The target is a DUF4259 domain-containing protein.

Target sequence: MNTPMEATRSAVAQVWQGVLDGTISRDEAHRWAAPWVEGDSGVEDPMTNSGLQHLHGFDLVWVDDARTTVRHGGGGLPAHTRTDVQQAFAAWRTACDSYDADPAGYLRRVKAAALAALSEESR

Starting nanobody binder: QVQLQESGGGLVQAGGSLRLSCAASEHTLRLMIMGWFRQAPGKEREFVAAIFWNIDAKYYADSVKGRFTISRDNAKRTQYLQMSSLKPEDTAVYYCAATRYAGNLVDEKGYKYWGQGTQVTVSS

Every structure and outcome here is a computed prediction, and none is measured in an assay.

The binder's CDR3 residue R100 hydrogen-bonds to the backbone of target E38, and V106 rests against target T68. Is predicted binding gained or reduced with R100H and V106H?

Result: Neither; it is about unchanged, and the starting design remains the parent, the best so far. H100 lies against E38 without the hydrogen bond, and H106 only grazes T68, suggesting that neither original contact is essential.

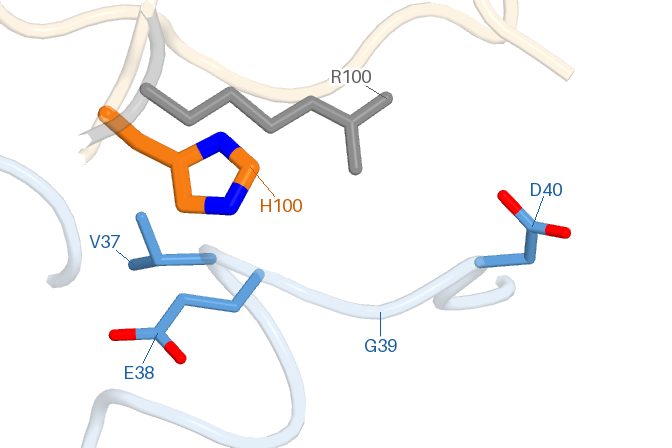
R100H near target E38 and G39, with the old side chain gray, the new one orange and target residues blue. Each close-up shows one of several predicted models, with close polar atoms joined by dashes; some don't hold up in repeat predictions, and the text doesn't count them.

Binder G103 pairs backbone to backbone with target V70, while R100 bonds to target E38. Do R100Q and G103L help or harm predicted binding?

Result: They harm it greatly, and the candidate cannot be placed reliably on the target. The backbone pairing may leave little room for leucine, though the two mutations are not separated.

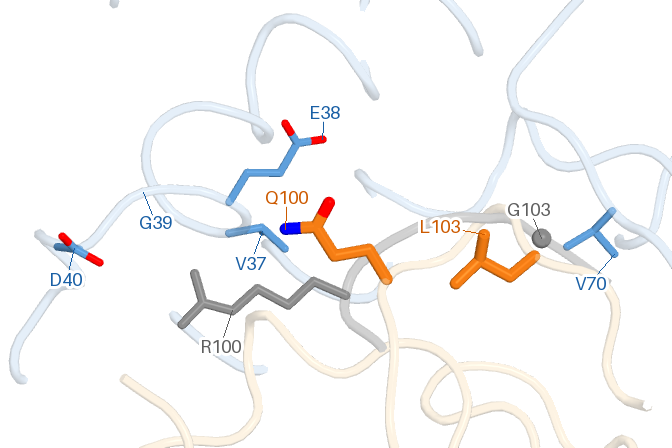
G103L and R100Q, overlaid on the parent's pose, with target E38 and V70.

Binder F52 sits against target W62 and V70, L29 brushes target N49, S50 and Q53, and N104 skims target T68 and T69. What is the call on L29S, F52W and N104K: keep, cut, or indifferent?

Result: Cut; predicted binding worsens sharply, and no dependable pose emerges. Tryptophan might crowd the space that phenylalanine fills, but either other mutation could be responsible.

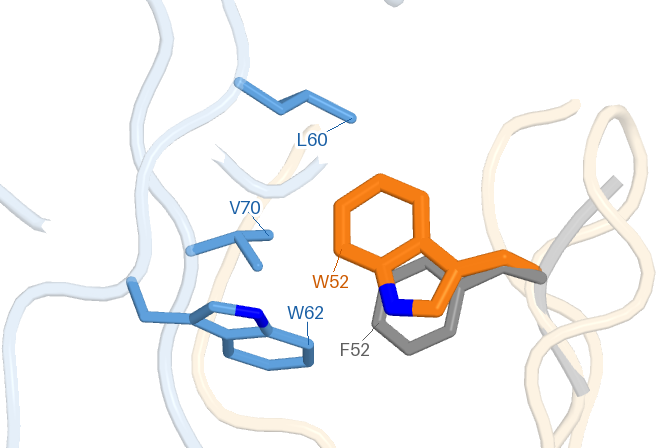
F52W, overlaid on the parent's pose, with target L60, W62 and V70.

In the binder's CDR2, N54 lies against target Q53 and H54, and A57 just reaches target W62. Is predicted binding gained or reduced with N54M and A57N?

Result: Gained, and this candidate becomes the parent. M54 meets the same helix residues, while N57 makes no consistent contact. Methionine's flexible, nonpolar chain may fit the helix more closely, but the gain belongs to the pair.

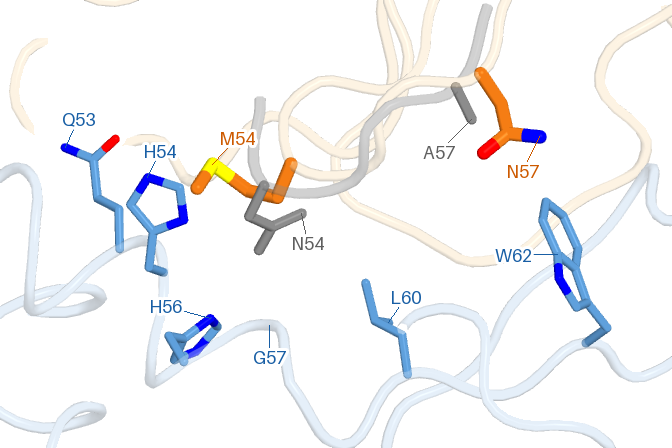
N54M and A57N with target Q53, H54 and W62.

Binder F52 contacts target W62 and V70, while L105 leans on target T68 and shares a backbone hydrogen bond with it. Do F52L and L105G help or harm modelled binding?

Result: They harm it severely. The binder adopts a different pose, with neither position in stable contact. Smaller side chains probably remove nonpolar support, and glycine may loosen CDR3.

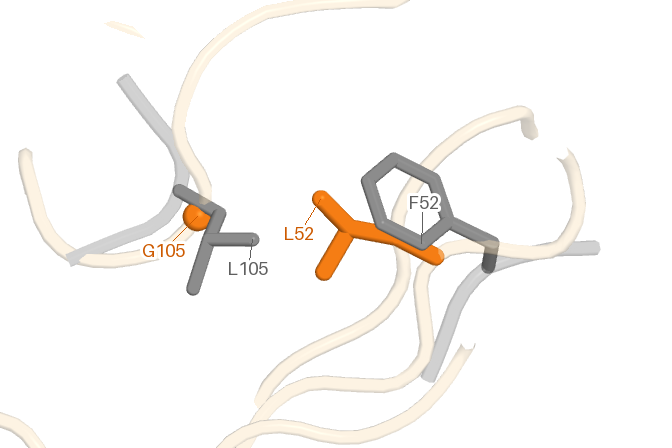
L105G and F52L, with the parent overlaid on the candidate's pose.

Binder I55 touches target H80, and L105 holds target T68 through packing and a backbone bond. Are I55F and L105N a keep, a cut, or indifferent?

Result: Cut; predicted binding is far weaker. The binder docks differently, and neither new residue holds a contact. A bulky ring at 55 or a polar amide at 105 may be a poor substitute for an aliphatic side chain.

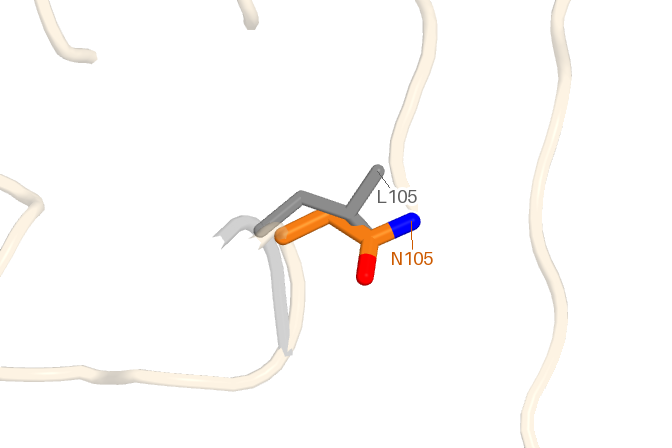
L105N, with the parent overlaid on the candidate's pose.

Binder R30 now rests on target V37 and bonds to its backbone, while R100 and V106 have no persistent contacts. Is computed binding gained or reduced with R30N, R100N and V106R?

Result: Neither; it is roughly level, so the parent stays. N30 touches V37 without the hydrogen bond, N100 remains unengaged, and R106 grazes target T68. The arginines at 30 and 100 seem dispensable in this combination.

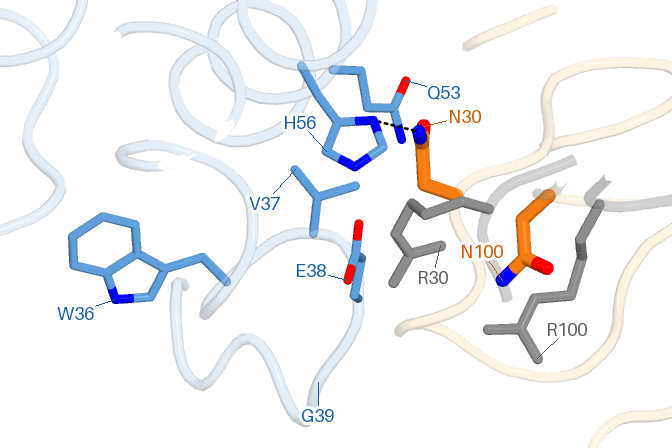
R30N and R100N with target V37, E38 and G39.

The binder's CDR1 residue M32 sits against target L60, whereas L31 and V106 lack regular partners. Do L31I, M32L and V106R help or harm predicted binding?

Result: They help, and all three pass into the new parent. L32 keeps the L60 contact, I31 brushes target Q53, and R106 settles against target T68. Leucine may suit the nonpolar L60 better, although no single mutation can be credited.

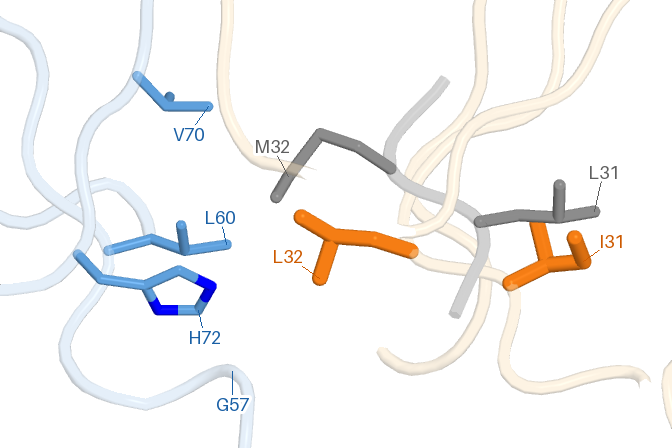
M32L and L31I with target L60, V70 and H72.

Binder L32 contacts target L60, and N104 contacts target T68. What is the call on L32I and N104S: keep, cut, or indifferent?

Result: Cut; modelled binding worsens. I32 meets target H72 instead of L60, and S104 only skims target T68 and T69. Binder L105 gains packing with T68, but F52, M54 and I55 lose target H80, S50 and D84, respectively. Isoleucine's earlier branching or serine's shorter reach may disturb how the loops sit.

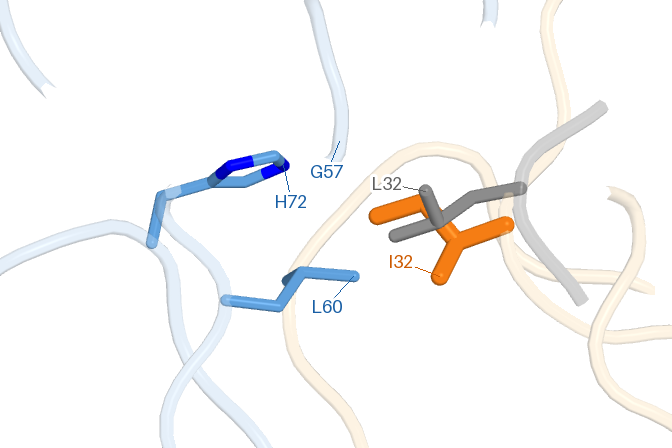
L32I with target L60 and H72.

Neither D56 in the binder's CDR2 nor G110 in its CDR3 consistently touches the target. Is predicted binding gained or reduced with D56G and G110D?

Result: Gained, making this the parent. Both positions still lack contacts, but binder F52 now reaches target L60, and N57 hydrogen-bonds to target D84. The effect is probably indirect, perhaps because glycine lets CDR2 adjust or removes a negative charge unfavorable to approaching D84.

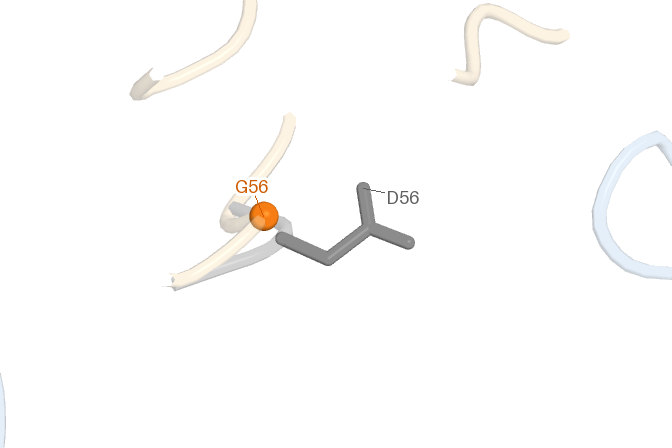
D56G in the binder.

Binder R30 bonds to the backbone of target V37 and touches V37 and E38, while L32 meets target L60 and Y59 meets target W62. Do R30N, L32F and Y59K help or harm expected binding?

Result: They harm it. N30 retains only packing with V37, F32 spans target L60 and H72, and K59 trades W62 for a hydrogen bond to the backbone of target A66. Binder F52 and I55 find additional partners, but F52 loses target L60 and H80, and M54 loses target S50. The larger F32 may displace F52, and losing the tyrosine ring could also matter.

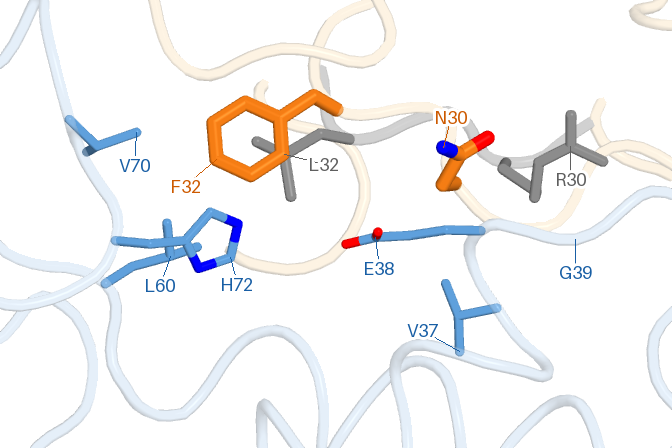
R30N and L32F with target V37, E38, L60 and H72.

Binder L32 rests on target L60, and G103 pairs with the backbone of target V70. Are L32W and G103M a keep, a cut, or indifferent?

Result: Cut; predicted binding falls steeply, with no trustworthy pose. Both mutations add bulk against the target's strands, so crowding is a plausible cause.

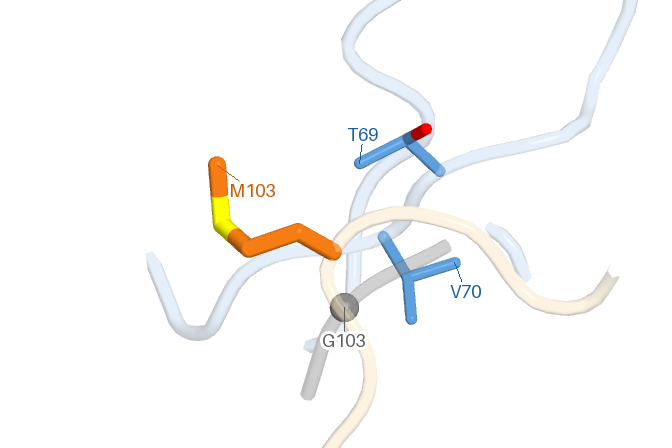
G103M, overlaid on the parent's pose, with target T69 and V70.

Binder M54 covers target S50, Q53 and H54, N57 bonds to target D84, and K58 grazes target A117. Is modelled binding gained or reduced with M54L, N57Y and K58L?

Result: Reduced, by a wide margin. The placement is too uncertain for contacts to explain why, though tyrosine may be too large to reproduce asparagine's bond to D84.

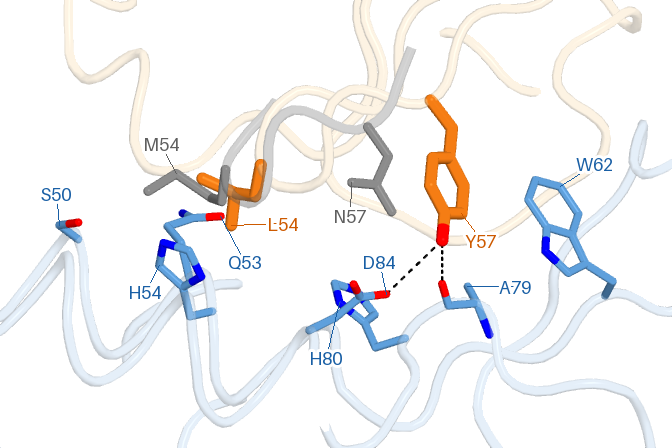
N57Y and M54L with target S50, Q53, H54 and D84.

Binder M54 lies along target S50, Q53 and H54, while G103 bonds to target V70. Do M54H and G103L help or harm predicted binding?

Result: They harm it badly. Binder H54 keeps those helix contacts and adds a hydrogen bond from its backbone to target H54, but L103 loses the V70 bond. Although binder I55 and N104 gain contacts, I55 and N57 lose target D84, and A102 loses target R71. Every candidate replacing G103 fares far worse, which suggests a need for glycine, though it is never mutated alone.

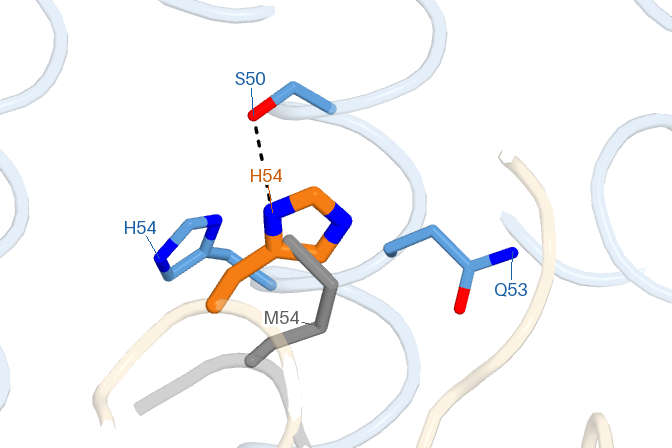
M54H with target S50, Q53 and H54.

Binder M54 touches target S50, Q53 and H54, and I55 touches target H80, D84 and A88. What is the call on M54N and I55T: keep, cut, or indifferent?

Result: Indifferent; computed binding is about flat, and the parent stays. N54 hydrogen-bonds to the backbone of target H54, T55 bonds to H80, and both touch target F58. Further hydrogen bonds appear elsewhere, while some framework contacts with target K111 and A114 disappear. The gains and losses may cancel.

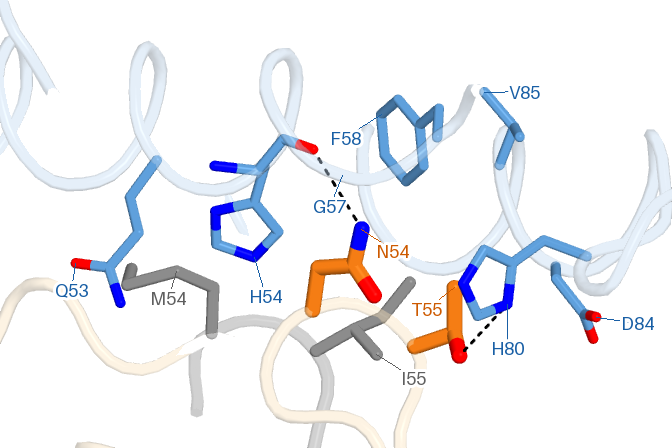
I55T and M54N with target H54, F58, H80 and D84.

Binder F52 nestles among target L60, W62, V70 and H80, M54 meets target S50, Q53 and H54, and N57 bonds to target D84. Is predicted binding gained or reduced with F52Y, M54S and N57A?

Result: Greatly reduced, and the pose shifts. Y52 keeps W62 and V70 and bonds to the backbone of target T68, but S54 makes only glancing contacts and A57 none that last. Binder R30 loses its bond to target V37, and I55 loses target D84 and A88. The added hydroxyl and shortened side chains probably unsettle CDR2 together.

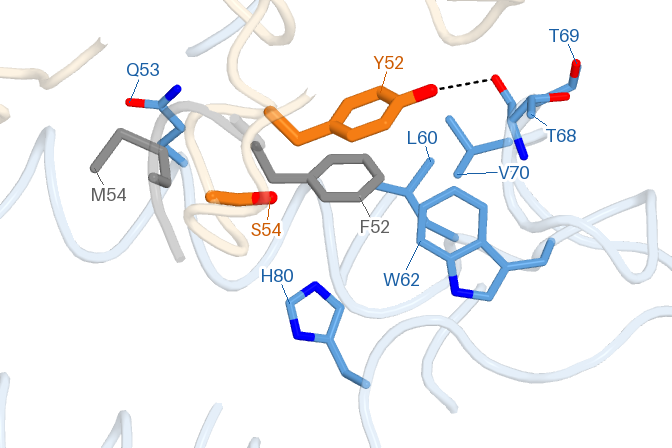
F52Y and M54S with target Q53, W62, T68 and V70.

The best design carries L31I, M32L, N54M, D56G, A57N, V106R and G110D. It has a confidently modelled interface and is predicted to bind far better than the start.

Final sequence: QVQLQESGGGLVQAGGSLRLSCAASEHTLRILIMGWFRQAPGKEREFVAAIFWMIGNKYYADSVKGRFTISRDNAKRTQYLQMSSLKPEDTAVYYCAATRYAGNLRDEKDYKYWGQGTQVTVSS

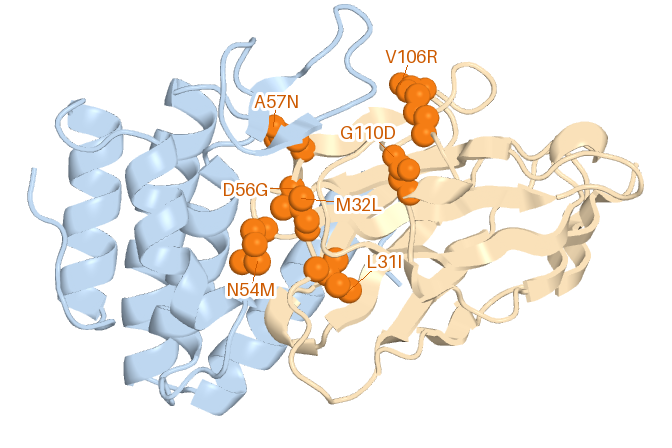
The final complex, with the target pale blue, the binder pale orange and mutated side chains as orange spheres.

The predictions favor a binder that covers target L60, W62 and V70 with closely fitting nonpolar side chains: leucine at 32 and 105, and phenylalanine at 52. They also favor backbone pairing from binder G103 and L105 to target V70 and T68. Against the target's helices, binder M54 and I55 supply packing and N57 a hydrogen bond, although the polar pair N54 and T55 does about as well. Binder framework residues, including R19, S71, D73 and Y80, cover the target helix from V110 to L118, but their preferences are untested.

Binder positions 30, 100 and 106 appear more tolerant. The predictions disfavor candidates with bulk at 103, aromatic rings or isoleucine at 32, replacements for F52, or glycine or asparagine at 105. Each of these warnings is inferred from mutations made in combination.